# Reading a nanobody interface on a VapC toxin

The starting design is a 114-residue nanobody that sits against a largely helical patch of its target, a VapC family toxin from an Oscillospiraceae type II toxin-antitoxin system. All structures and binding effects here are computed predictions, so experiments might show something different.

Target: MKKVVFDTNVILNAAMGRDGSEMAQQLIQSVVDGEIAGTVTANSITDIHYIVKKRAGDEKARMVVYNVLALFDIAPVDGDACSMALNTDMSDYEDAVLAVCAAREGADYIATNDEGLIKAKGSPVTALRPGDVMKAIVDR

Starting nanobody: QVQLVETGGGLVQPGGSLRLSCTASGFTFSDQHTTWYRQAPGKQRELVAVILKVRDLTNYTDSVRGRFTISRDNTKNMVYLQMNSLKPEDTAVYYCNVKGNSSWGQGTQVTVSS

Residues are numbered sequentially along each chain, without an antibody scheme. The binder's CDR2 loop gathers Val50, Leu52, Leu57 and Asn59 around target Tyr66, while His33 in CDR1 rests on target Ala70. In CDR3, Lys99 forms a salt bridge with target Asp73. The framework also takes part, with Tyr37, Leu47 and Trp104 meeting target Val32, Asn67 and Asp33, respectively.

Each mutant is built on and compared with the current lead, initially this design.

## The CDR3 edge

Problem: Would serine 102 to leucine be a step backward for this binder?

Solution: Yes, predicted binding worsens. Ser102 lies against target Gly34, and the mutant cannot be placed reliably. Leucine may be too bulky there, though no dependable contacts show this.

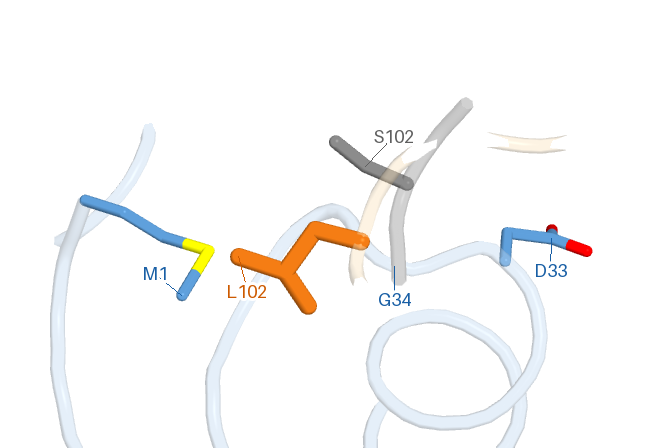
Serine 102 to leucine near target Met1, Asp33 and Gly34, with the old side chain gray, the new one orange and target residues blue. Each close-up shows one of several predicted models, with close polar atoms joined by dashes; the text follows the consensus of the predictions, so the two can differ.

Problem: Assume glycine 100 to asparagine is introduced. Is binding predicted to drop?

Solution: No, it is predicted to rise sharply. Glycine only grazes target Met1, whereas asparagine rests on target Ala37 and hydrogen bonds to target Asp73. Its amide probably fills unused space while giving the carboxylate a donor. This mutant becomes the current lead.

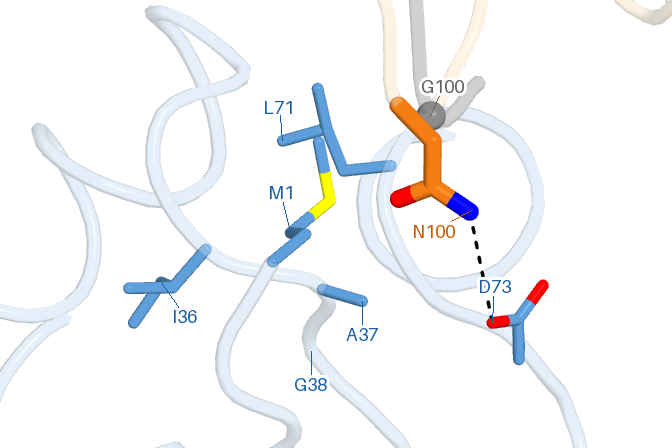
Glycine 100 to asparagine, with target Met1, Ala37 and Asp73.

## CDR1 and CDR2 along the helix

Problem: Does histidine 33 to phenylalanine compromise recognition of the target?

Solution: Yes, predicted recognition suffers badly. The new ring touches target Leu69 as well as Ala70, but binder Leu52 leaves target Leu69 and binder Lys99 loses its salt bridge. These losses may outweigh the hydrogen bonds gained elsewhere.

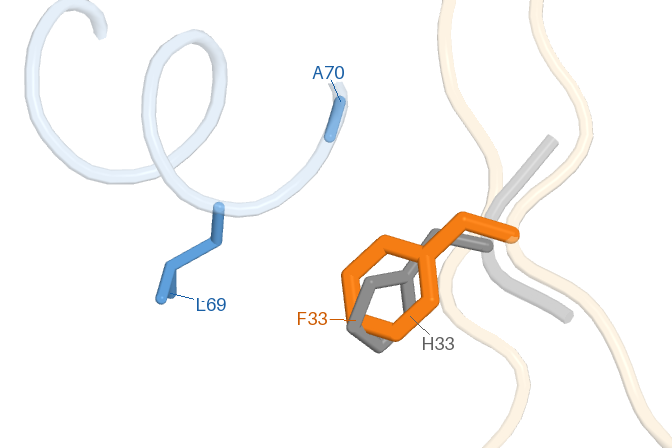
Histidine 33 to phenylalanine, with target Leu69 and Ala70.

Problem: How does the threonine 58 to leucine substitution alter the interaction?

Solution: The modelled interaction is diminished. Both side chains merely brush target Tyr66, and the binder gains contacts elsewhere, so the contacts do not explain the decline.

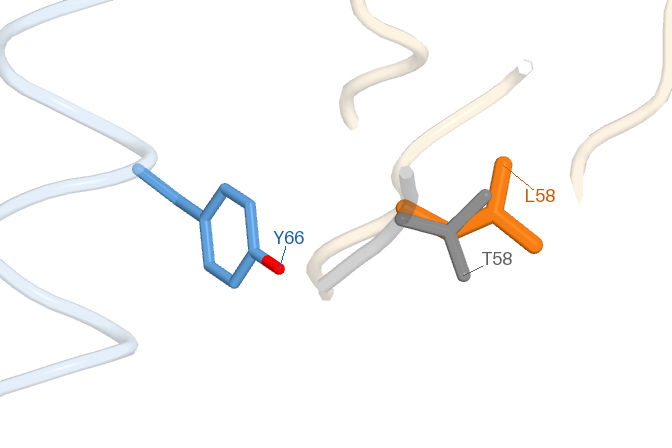
Threonine 58 to leucine, with target Tyr66.

Problem: Would histidine 33 to asparagine be a step backward?

Solution: No, it is a predicted step forward. Contact with target Ala70 gives way to a hydrogen bond with the backbone of target Leu69, although binder Gln44 leaves target Gln29. A compact amide seems well suited to this exposed backbone. The current lead now carries Asn33 and Asn100.

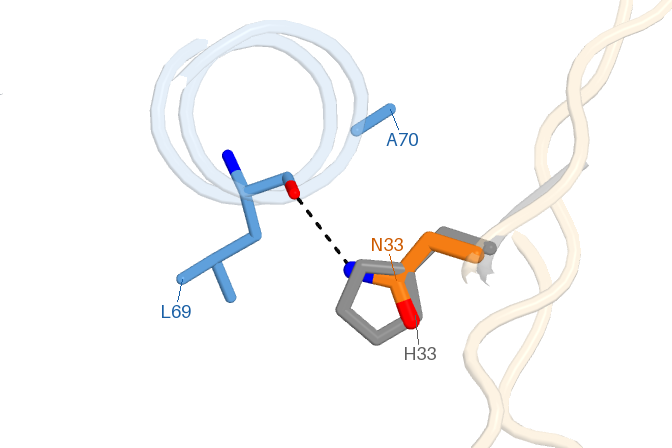
Histidine 33 to asparagine, with target Leu69 and Ala70.

## CDR3 and the neighboring end of CDR1

Problem: Assume lysine 99 to tyrosine is introduced. Is binding expected to drop?

Solution: Yes, it is expected to drop steeply. Lysine lies along target Leu71 and pairs with target Asp73. The mutant yields no trustworthy arrangement, but a neutral ring cannot keep that salt bridge, which is a likely cost.

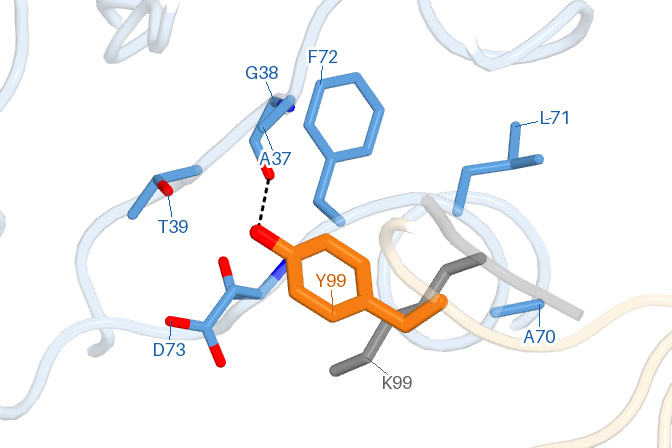
Lysine 99 to tyrosine, with target Leu71, Phe72 and Asp73.

Problem: Does asparagine 97 to methionine compromise recognition?

Solution: Yes, the prediction is far poorer. Asn97 hardly reaches target Val32, and the mutant's placement is uncertain, so the cause remains open.

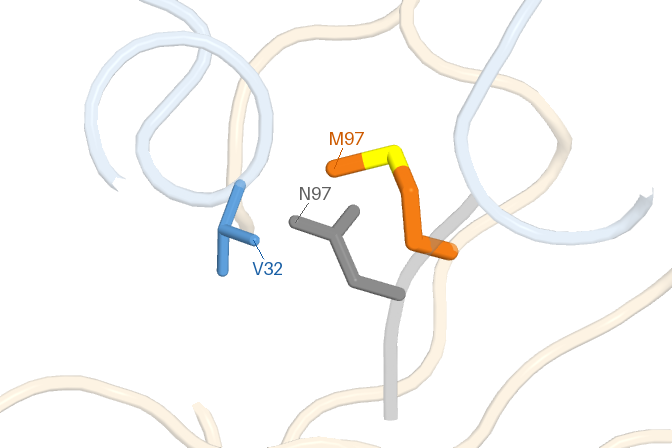
Asparagine 97 to methionine, with target Val32.

Problem: What does threonine 35 to leucine do to the interaction?

Solution: The computed interaction weakens. Threonine skims target Ala70, while leucine settles against target Leu71. Despite other gains, binder Leu52 loses target Leu69 and binder Ser102 loses target Gly34, suggesting that the extra bulk shifts how the nanobody sits.

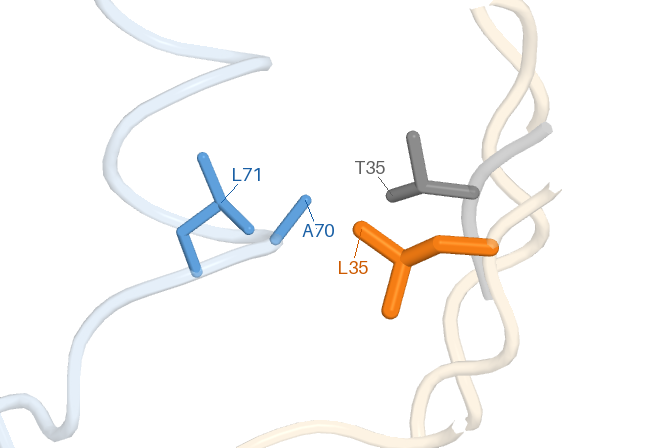
Threonine 35 to leucine, with target Ala70 and Leu71.

## CDR2 around target Tyr66

Problem: Would asparagine 59 to glycine set the binder back?

Solution: Yes, predicted binding worsens greatly. Asn59 leans on target Tyr66, and no reliable geometry emerges for the mutant. Glycine removes that side chain and may also loosen the backbone.

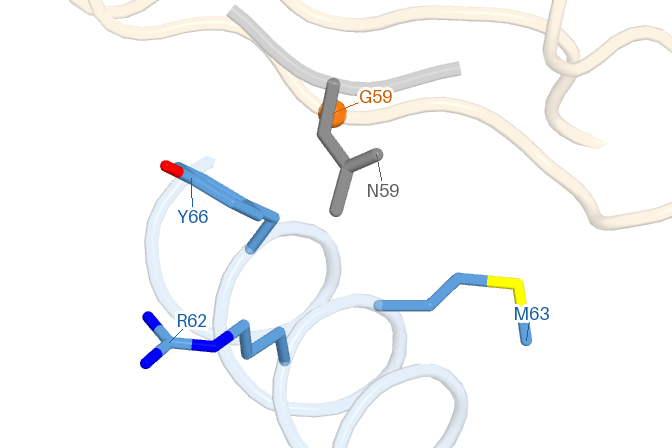
Asparagine 59 to glycine, with target Arg62, Met63 and Tyr66.

Problem: Suppose leucine 57 to phenylalanine is introduced. Is binding predicted to fall?

Solution: Yes, it is predicted to fall a long way. Either residue meets target Tyr66, and binder Lys99 adds contacts with target Ala70 and Phe72. Nothing here accounts for the loss, though the rigid ring may fit less well.

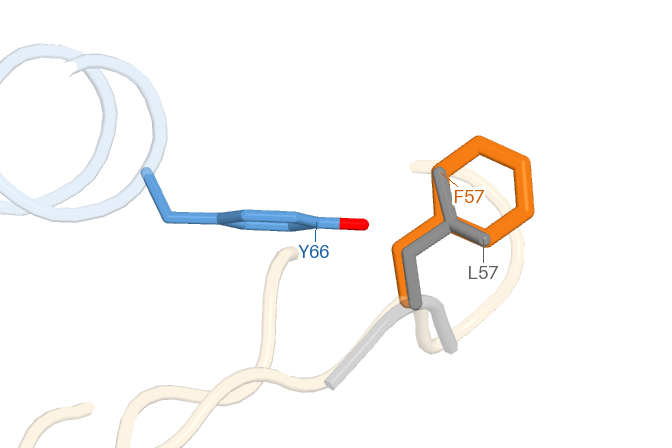
Leucine 57 to phenylalanine, with target Tyr66.

Problem: Does leucine 57 to asparagine compromise recognition?

Solution: Yes, modelled recognition is compromised, although contact with target Tyr66 again persists. Since both an aromatic ring and a polar amide fall short, leucine may offer a better combination of shape and hydrophobicity.

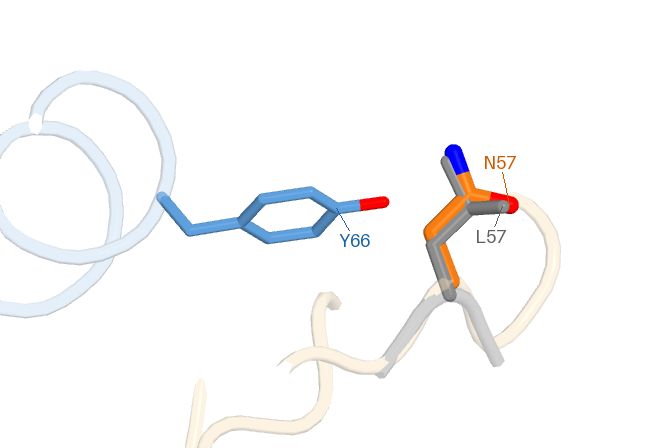
Leucine 57 to asparagine, with target Tyr66.

## CDR3 around target Asp73

Problem: How does asparagine 100 to aspartate alter the interaction?

Solution: The predicted interaction is greatly diminished. The contact with target Ala37 and the hydrogen bond to target Asp73 disappear, and a negative charge now sits beside that carboxylate. With side chain size nearly unchanged, repulsion and the missing donor are the likely causes.

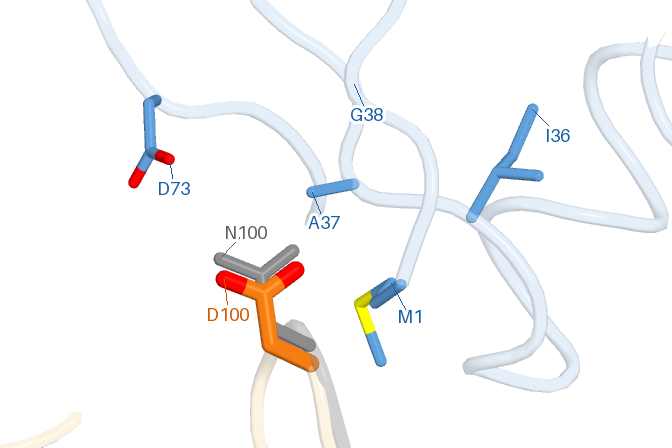
Asparagine 100 to aspartate, with target Ala37 and Asp73.

Problem: Would asparagine 100 to histidine be a step backward?

Solution: Yes, computed binding worsens. Histidine still touches target Ala37 and hydrogen bonds to target Asp73, and it also presses against the latter. The contacts reveal no clear penalty; perhaps the smaller amide fits more easily.

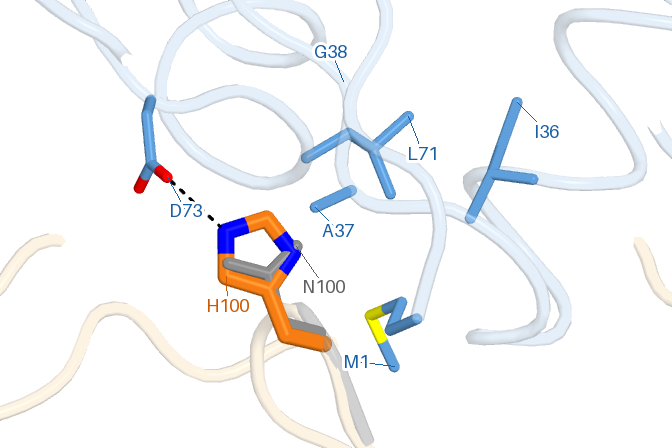
Asparagine 100 to histidine, with target Ala37 and Asp73.

Problem: Assume lysine 99 to methionine is introduced. Is binding predicted to drop?

Solution: Yes, a drop is predicted. Methionine spreads across target Ala70, Leu71, Phe72 and Asp73 but forms no salt bridge, and binder Leu47 loses target Asn67. Together with the tyrosine mutant, this suggests that charge matters more here than broad packing.

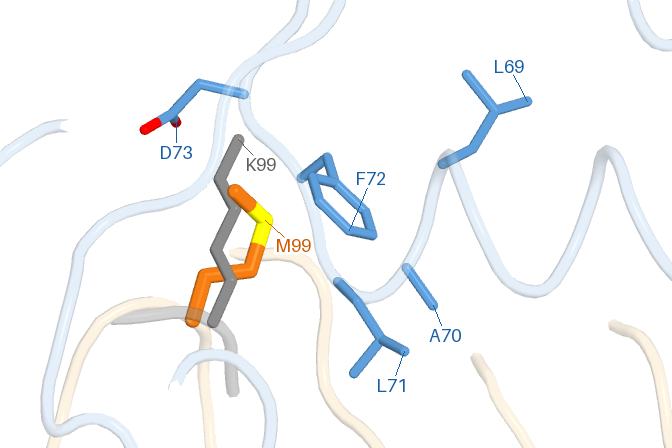
Lysine 99 to methionine, with target Ala70, Leu71, Phe72 and Asp73.

## The CDR2 margin

Problem: Does threonine 58 to tyrosine compromise recognition?

Solution: Yes, predicted recognition is severely compromised. Like threonine, tyrosine scarcely meets target Tyr66, and gains elsewhere, such as binder Asn59 reaching target Met63, leave the result unexplained. Since leucine also fares worse, threonine may support the nanobody's own local shape.

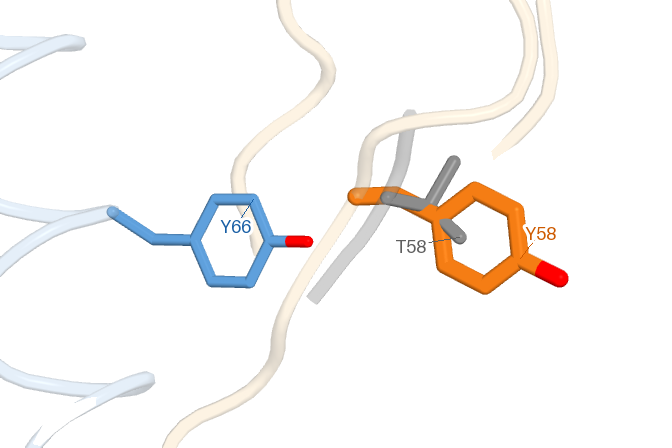
Threonine 58 to tyrosine, with target Tyr66.

## The whole interface

The best design combines glycine 100 to asparagine with histidine 33 to asparagine. It is predicted to bind far better than the start, with moderate confidence in the modelled interface.

Final nanobody: QVQLVETGGGLVQPGGSLRLSCTASGFTFSDQNTTWYRQAPGKQRELVAVILKVRDLTNYTDSVRGRFTISRDNTKNMVYLQMNSLKPEDTAVYYCNVKNNSSWGQGTQVTVSS

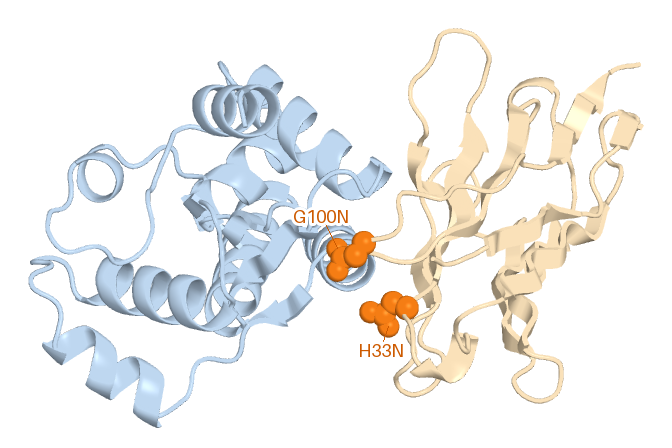
The final complex, with the target pale blue, the binder pale orange and the substituted side chains, Asn33 and Asn100, as orange spheres.

The predictions favor a binder that meets target Asp73 with a positive lysine at position 99 and a compact, neutral hydrogen bond donor at 100. At binder position 33, they favor a small amide that reaches the backbone of target Leu69. Around target Tyr66, they favor keeping the binder's aliphatic Leu57 and polar Asn59. Binder Val50, Leu52 and the framework contacts, including Arg45 and Trp104 on target Asp33, complete the interface, though no substitution tests them.

The predictions disfavor a negative charge beside target Asp73, loss of the charge at binder position 99, phenylalanine at 33 or 57, and larger hydrophobic side chains at 35, 58, 97 or 102. On this surface, well-placed polar partners appear to count for more than added bulk.